# Shaping a nanobody against a plasmid stabilization protein

The target is a plasmid stabilization protein from Methanobacteriaceae.

Target sequence: MNYKLFEHDKAKKFFKKHEKNKKLLLRINKEYKNILKNPFNSAYKELNSVKCPKCHRARVGNYRIIFYISERKGFIEIIDIIPRKDDYKLF

Starting nanobody, numbered sequentially rather than by an antibody scheme: EVQLVESGGGLVQPGGSLTLSCAASGFPFFLKGMAWYRQAPGKKRELVAFISDEGDTDYMDSVKGRFTISRDNAKNSVYLQMNSLRAEDTAVYYCAAVNMFNGGISWGQGTLVTVSS

Here is the predicted structure of the unmutated complex.
Amino acid sequence: MNYKLFEHDKAKKFFKKHEKNKKLLLRINKEYKNILKNPFNSAYKELNSVKCPKCHRARVGNYRIIFYISERKGFIEIIDIIPRKDDYKLF
Amino acid sequence: EVQLVESGGGLVQPGGSLTLSCAASGFPFFLKGMAWYRQAPGKKRELVAFISDEGDTDYMDSVKGRFTISRDNAKNSVYLQMNSLRAEDTAVYYCAAVNMFNGGISWGQGTLVTVSS
Repeated sequence: MNYKLFEHDKAKKFFKKHEKNKKLLLRINKEYKNILKNPFNSAYKELNSVKCPKCHRARVGNYRIIFYISERKGFIEIIDIIPRKDDYKLF
Repeated sequence: EVQLVESGGGLVQPGGSLTLSCAASGFPFFLKGMAWYRQAPGKKRELVAFISDEGDTDYMDSVKGRFTISRDNAKNSVYLQMNSLRAEDTAVYYCAAVNMFNGGISWGQGTLVTVSS
């Protein structure tokens, strides 16, 4: 299935906030490509979170990409990109 | 806000050369695919040349070997070198930024290229 990837406002704000850190943005962008290739990769653990009960996470250094897969629409939605230290705020 | 500003269009004789430039702002340029499209009067807009965020290029058949797309990520700019120009190359040329993940396109305002004796 060919998915299309869309960013929510929080993810767009992350790119703006970190616009001078090109290495980080390239790594996030590469992980977007990896997610598109195989969104159901077992490495993308499901979050057991009240705030996003069916979301998945992908690790990029000290950050996590939080995404949702809309199988009916064929969309991947990037909900947020958060520091790894903030994982506890998802539960 | 995404802004794409083309320049370098003009009148040129058949067999001549012209370089189009596109200055981009308002988005992370180095992450986007970039393209040149063209539209002649009464015709559909068509893809002329594409360059990926990683520098891979593709061209429509009729311009292959004559046109070269390039990008300069430090200047947030994309270029189209047009050589061996022909009358059928006459069109308004549009710079475009392509979202590689969903196919969304942002357009410039266009620059006119006229190839005529």

All structures and binding effects here are model predictions, so experiments might show something different.

## The binding loops

In which direction do V98I, N102T and I105V shift affinity? In the binder's CDR3 loop, Asn102 hydrogen-bonds to the backbone of target Leu5 and rests against target Phe6, while Val98 and Ile105 make no lasting contact.

Result: Downward; predicted affinity drops, and the starting design remains the incumbent, the best so far. The mutant has no reliable pose. Losing the asparagine's hydrogen bond is a plausible cause, though the changes are not separated here.

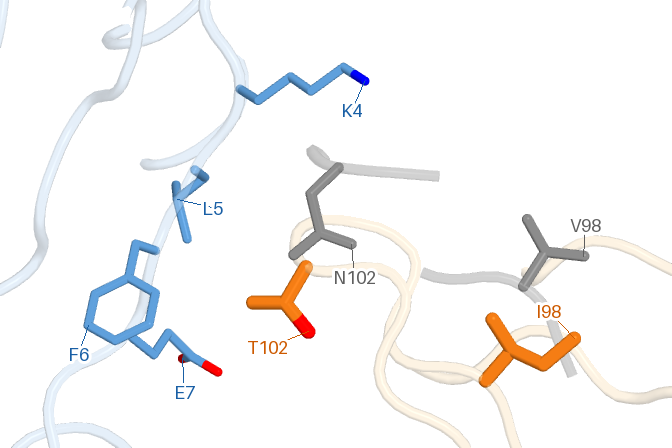
N102T and V98I with target Leu5 and Phe6; old side chains are gray, new ones orange and target residues blue. Each close-up shows one of several predicted models, with close polar atoms joined by dashes; the text counts only contacts that most of the models share.

Do F30M, D53L and N102V affect binding? Besides Asn102, they replace CDR1's Phe30, which lies against target Lys22, Leu25 and Leu26, and CDR2's Asp53, which forms a salt bridge with target Lys33.

Result: They seem to: modelled binding weakens. The binder's placement becomes uncertain, and with every loop altered, no single change can be blamed.

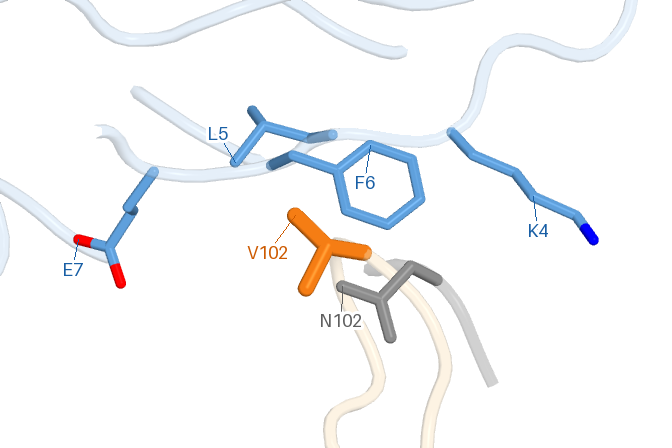
N102V, overlaid on the earlier pose, near target Leu5 and Phe6.

Is the G104S mutant a worse binder than the incumbent? Gly104, in CDR3, has no regular partner on the target.

Result: No, it is predicted to be about equivalent, and the change is not kept. Serine finds no partner either, which probably explains the indifference.

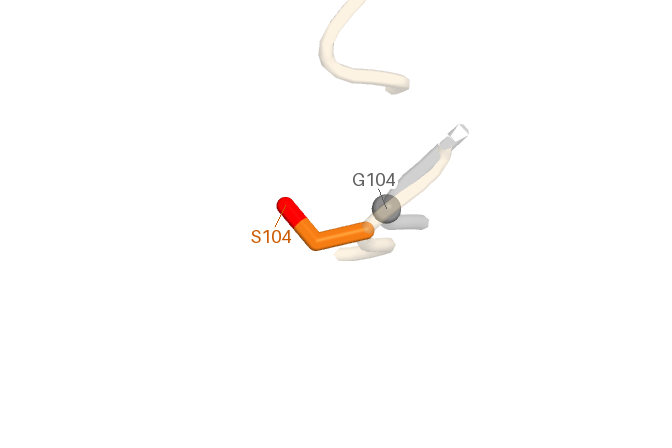
G104S, with no target residue close enough to draw.

Are L31Q, D53H and F101I together beneficial, detrimental or neutral? Binder Leu31 touches target Phe15 and Asn29, and Asp53 pairs with target Lys33. Binder Phe101 makes a backbone-to-backbone hydrogen bond with target Leu5 and nestles among target Leu5, Asn29, Tyr32, Lys33 and Leu36.

Result: Detrimental, by prediction. No convincing complex emerges. The lost charge or the altered packing could each be responsible.

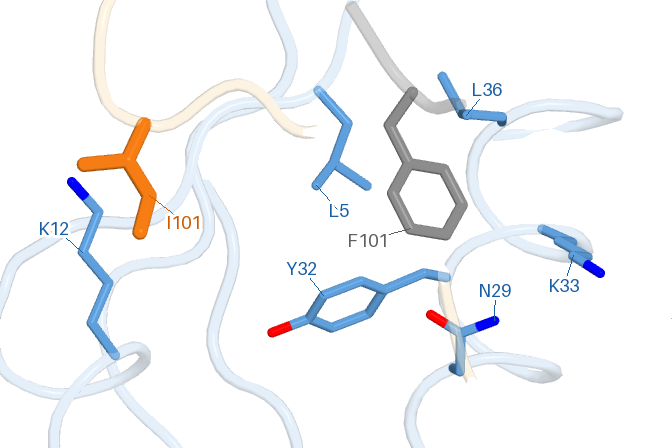
F101I, overlaid on the earlier pose, among target Leu5, Tyr32 and Leu36.

Does N102T alone impair binding? It removes the binder amide that reaches the backbone of target Leu5.

Result: Yes, computed binding is impaired, and the pose is uncertain. Threonine can hydrogen-bond too, but it is shorter and branches near its backbone, so it may be unable to reach the target's strand in the same way.

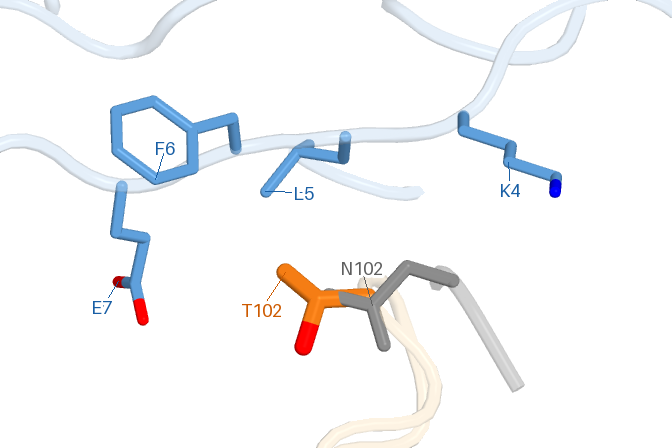
N102T beside target Lys4, Leu5, Phe6 and Glu7.

## Around target Lys33 and Leu5

Does E54W improve or worsen binding? Binder Glu54, like its neighbor Asp53, forms a salt bridge with target Lys33.

Result: It worsens predicted binding, leaving no dependable pose. Trading a carboxylate for a bulky neutral ring probably sacrifices attraction to the lysine with nothing to compensate.

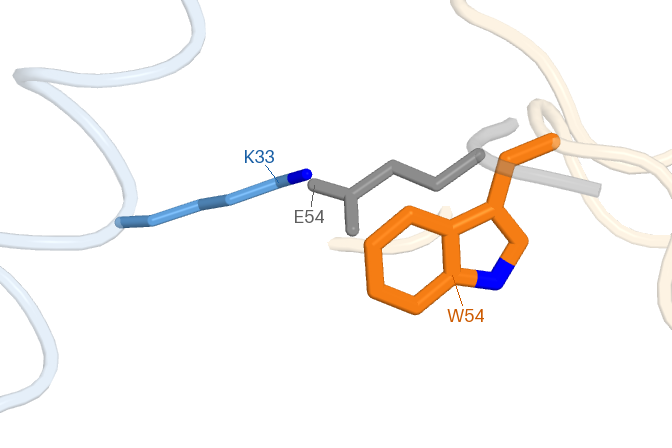
E54W beside target Lys33.

Which way do L31F, F101N and N102Y move affinity? Binder Leu31 meets target Phe15 and Asn29, Phe101 occupies the pocket around target Tyr32, and Asn102 holds the backbone of target Leu5.

Result: Downward; affinity is expected to drop. The mutant cannot be placed with confidence. Replacing Asn102 has already proved costly alone, so this says little about the other changes.

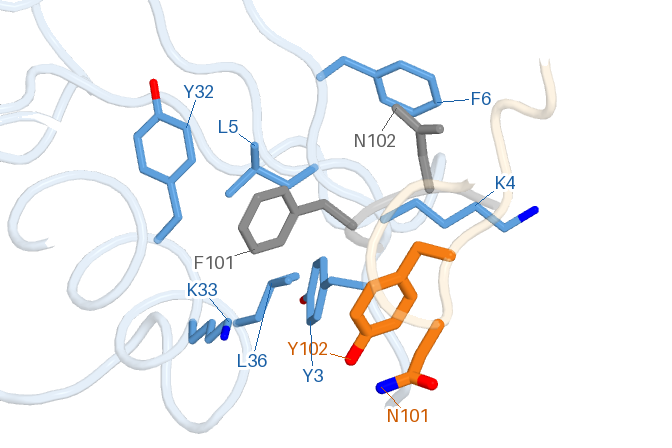
F101N and N102Y, overlaid on the earlier pose, near target Leu5, Phe6 and Tyr32.

Does F101L affect binding? The binder's Phe101 contacts both the target's strand, at Leu5, and its helix, at Asn29, Tyr32, Lys33 and Leu36.

Result: It seems to: predicted binding improves, and this mutant becomes the incumbent. Leu101 keeps the backbone hydrogen bond and the packing against target Leu5, Tyr32 and Leu36, but lets go of Asn29 and Lys33. A smaller side chain may fit this largely hydrophobic pocket more comfortably, even while touching less of it.

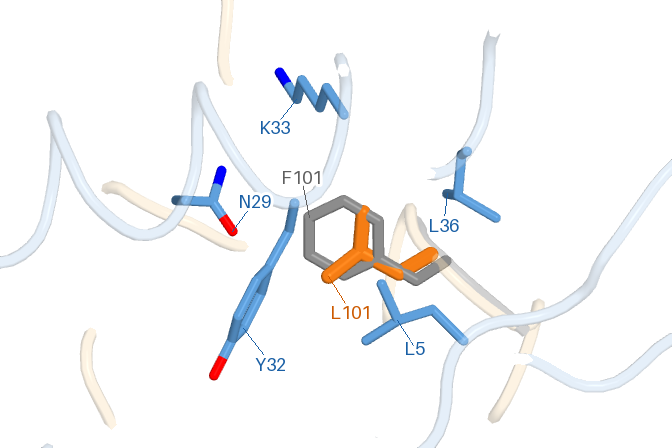
F101L among target Leu5, Asn29, Tyr32, Lys33 and Leu36.

Is a mutant with D53Y and L101F worse than the incumbent? It replaces the aspartate paired with target Lys33 and the leucine lodged against target Leu5, Tyr32 and Leu36.

Result: Yes, it is predicted to bind less well, and its pose is unresolved. Undoing the previous gain could be enough to explain this, so the tyrosine's own effect stays unknown.

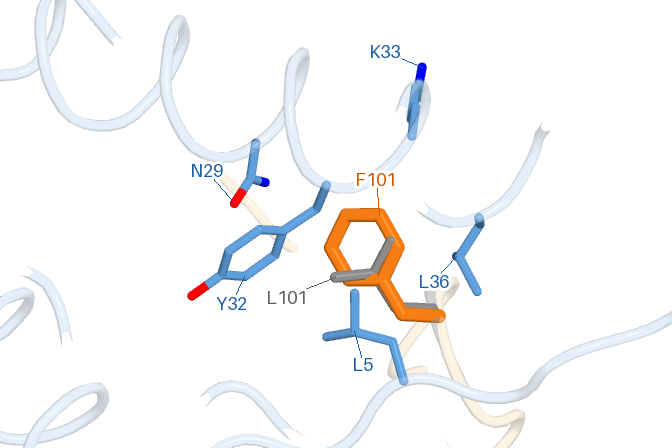
L101F among target Leu5, Tyr32 and Leu36.

Which label suits N102F: beneficial, detrimental or neutral? Binder Asn102 sits against the ring of target Phe6 while bonding to the backbone of target Leu5.

Result: Detrimental, with a large predicted loss and no credible pose. Phenylalanine might in principle stack with the target's ring, but its side chain cannot hydrogen-bond, which appears to matter more.

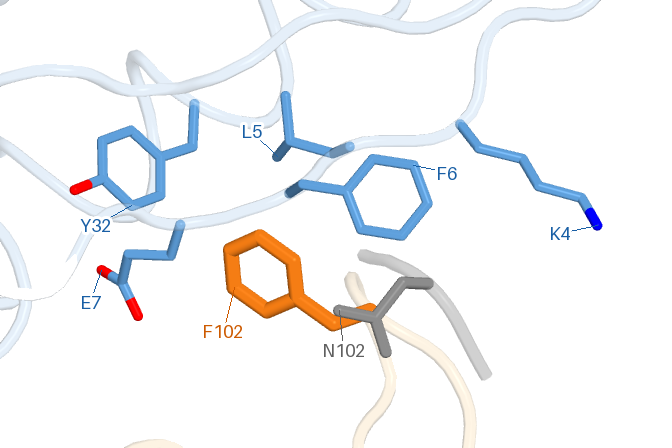
N102F near target Leu5, Phe6 and Tyr32.

## The target's helices and neighboring strand

Do F30E, L31Y and N102P impair binding? Binder Phe30 covers target Lys22, Leu25 and Leu26; Leu31 now touches target Phe15, Leu26 and Asn29; and Asn102 bonds to the strand.

Result: Yes, modelled binding is severely impaired, and no clear arrangement is found. A charge against leucines, a bulkier neighbor and a rigid proline without the asparagine's amide could all contribute.

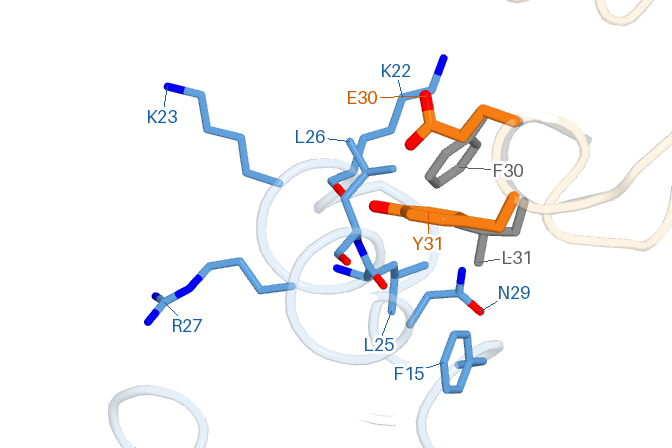
L31Y and F30E, overlaid on the earlier pose, near target Phe15, Leu25 and Leu26.

Does D53Q improve or worsen binding? The binder's Asp53 offers its negative charge to target Lys33.

Result: It worsens predicted binding sharply, and the placement becomes unreliable. Glutamine is polar but neutral, so it likely gives up the salt bridge without supplying useful packing in exchange.

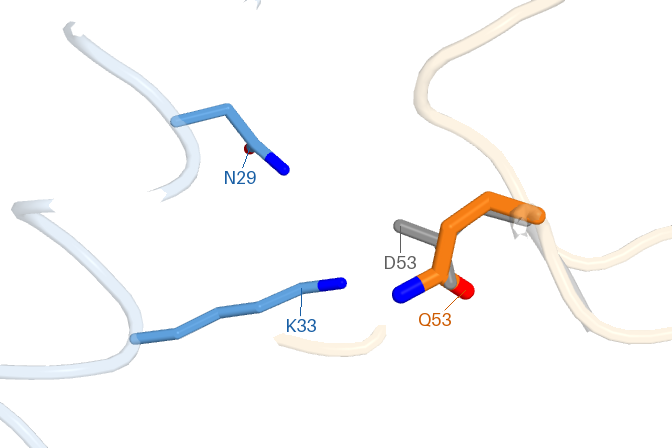
D53Q, overlaid on the earlier pose, beside target Asn29 and Lys33.

In which direction do N102T and G104S shift affinity? Binder Asn102 engages target Leu5 and Phe6, whereas Gly104 has no consistent contact.

Result: Downward; computed affinity drops steeply, with no trustworthy pose. Threonine is the likelier cause, since it hurts the starting design on its own and the serine does not.

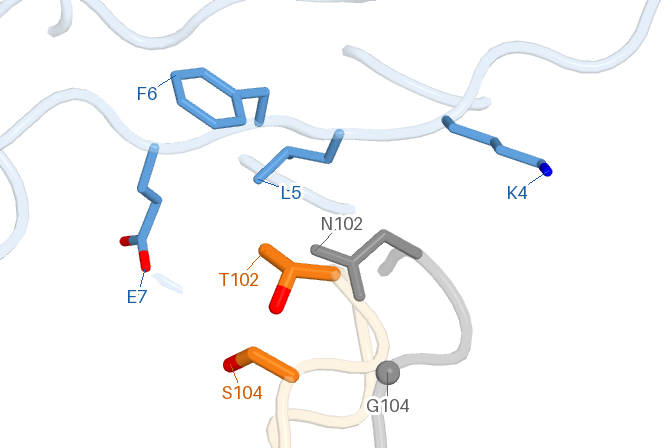
N102T and G104S with target Leu5 and Phe6.

Does L101Y affect binding? Binder Leu101 is tucked between target Leu5, Tyr32 and Leu36.

Result: It seems to: predicted binding weakens greatly. The new contacts cannot be read reliably, but a pocket that prefers leucine to phenylalanine plausibly has even less room for tyrosine.

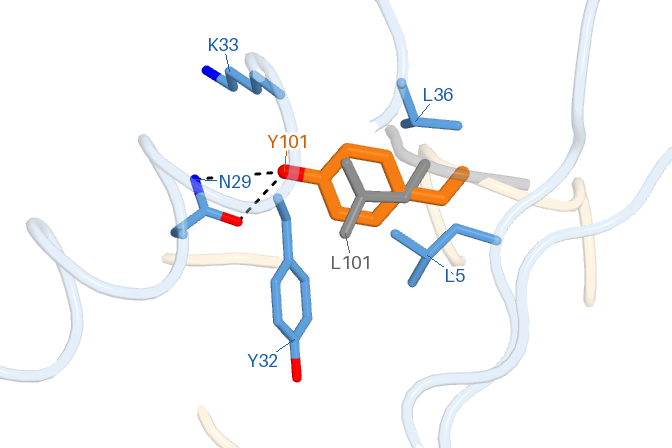
L101Y among target Leu5, Tyr32, Lys33 and Leu36.

## The rim and center of the interface

Is the P28L mutant worse at binding than the incumbent? Pro28, in CDR1, makes no sustained contact with the target.

Result: No, it is predicted to be better, and it becomes the incumbent. Leu28 reaches target Phe15, which binder Leu31 also touches. The gain probably comes from extending this hydrophobic patch, though removing proline may also relax the loop.

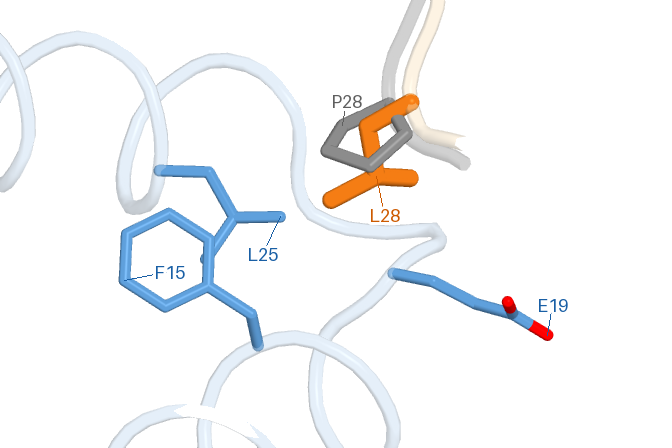
P28L near target Phe15, Glu19 and Leu25.

Is the pair D58K and M100E beneficial, detrimental or neutral? Neither Asp58 in CDR2 nor Met100 in CDR3 consistently touches the target.

Result: Beneficial in the prediction, and both changes carry forward. Neither new side chain makes a lasting contact, although binder Leu101 now leans on target Lys33. Glu100 might attract that lysine from a distance, but the contacts do not clearly explain the gain or assign it to either change.

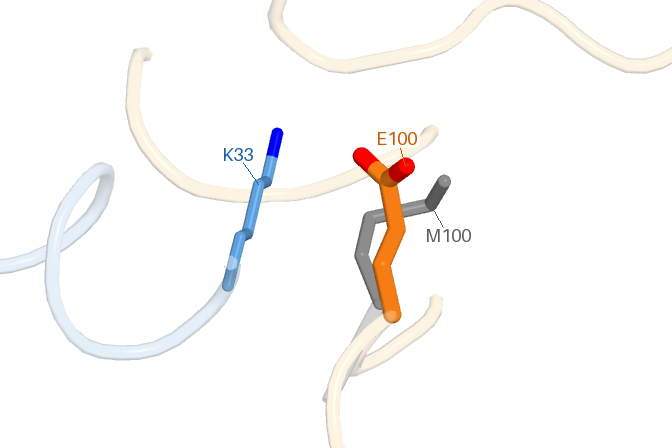
M100E near target Lys33.

Does N102T impair binding in this new background? Binder Asn102 still bonds to the backbone of target Leu5 and lies against Phe6.

Result: Yes, binding is expected to suffer, so asparagine stays. This time the pose is clear enough to read: Thr102 touches target Leu5 but loses both the hydrogen bond and the Phe6 contact. That supports the idea that asparagine's reach and geometry matter here.

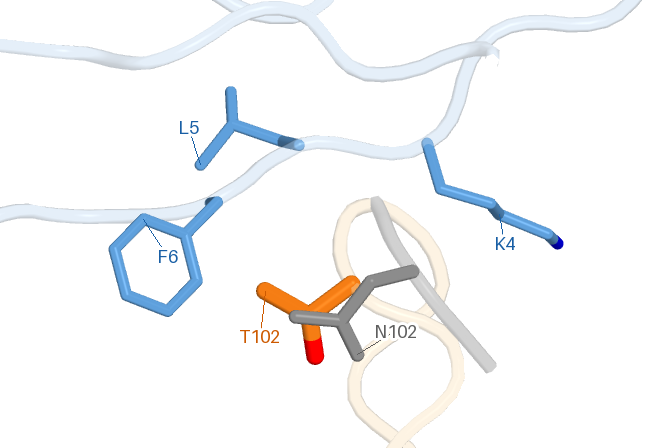
N102T beside target Lys4, Leu5 and Phe6.

Do D53Y, E54L and L101N improve or worsen binding? Binder Asp53 and Glu54 both form salt bridges with target Lys33, and Asp53 now also hydrogen-bonds to target Asn29. Binder Leu101 contacts target Leu5, Tyr32, Lys33 and Leu36.

Result: They improve predicted binding, and all are kept. Tyr53 lies against target Leu26 and Lys33, while Leu54 has no regular partner. Asn101 retains the backbone bond and the packing with target Leu5, Tyr32 and Leu36, and adds hydrogen bonds to target Asn29 and Lys33. Binder Glu100 also gains a backbone hydrogen bond to that lysine.

The new packing and hydrogen bonds seem to outweigh the lost salt bridges, although no change can take sole credit. Tyr53 and Asn101 each appear in an earlier losing mutant, so the accompanying residues likely matter.

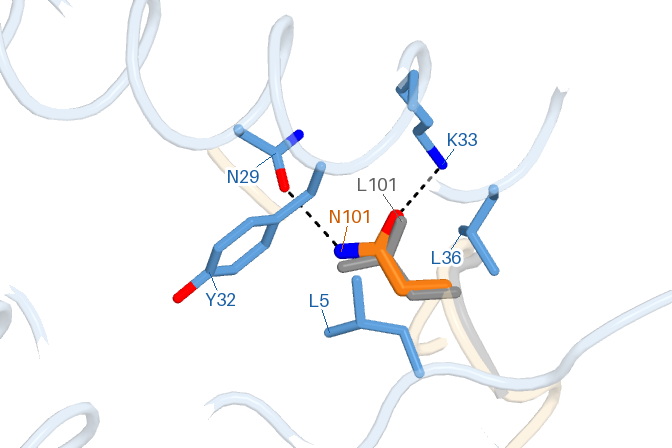
L101N among target Leu5, Asn29, Tyr32, Lys33 and Leu36.

## The whole interface

The best design carries P28L, D53Y, E54L, D58K, M100E and F101N. It has a confidently modelled interface and is predicted to bind far better than the starting nanobody.

Final sequence: EVQLVESGGGLVQPGGSLTLSCAASGFLFFLKGMAWYRQAPGKKRELVAFISYLGDTKYMDSVKGRFTISRDNAKNSVYLQMNSLRAEDTAVYYCAAVNENNGGISWGQGTLVTVSS

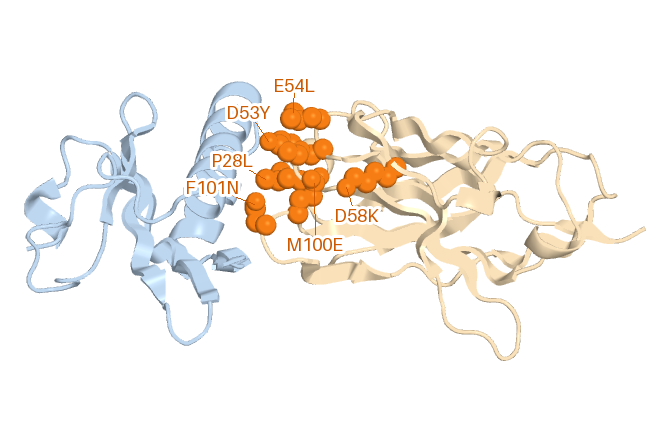
The final complex, with the target pale blue, the binder pale orange and side chains that differ from the start as orange spheres.

The predictions favor a CDR3 fastened to the backbone of target Leu5 through binder positions 101 and 102. Position 102 wants asparagine: every mutant replacing it fares worse. Position 101 favors a medium-sized side chain, either leucine or, in the final setting, an asparagine that also bonds to the helix. Aromatic rings are best avoided at both.

In CDR1, the predictions favor hydrophobic residues at 28, 30 and 31, covering target Phe15, Leu25 and Leu26, though only position 28 is tested alone. Target Lys33 also appears to need partners: either acids at binder positions 53 and 54, or Tyr53 packing together with hydrogen bonds from positions 100 and 101. Avoid removing those acids without giving the lysine something in return.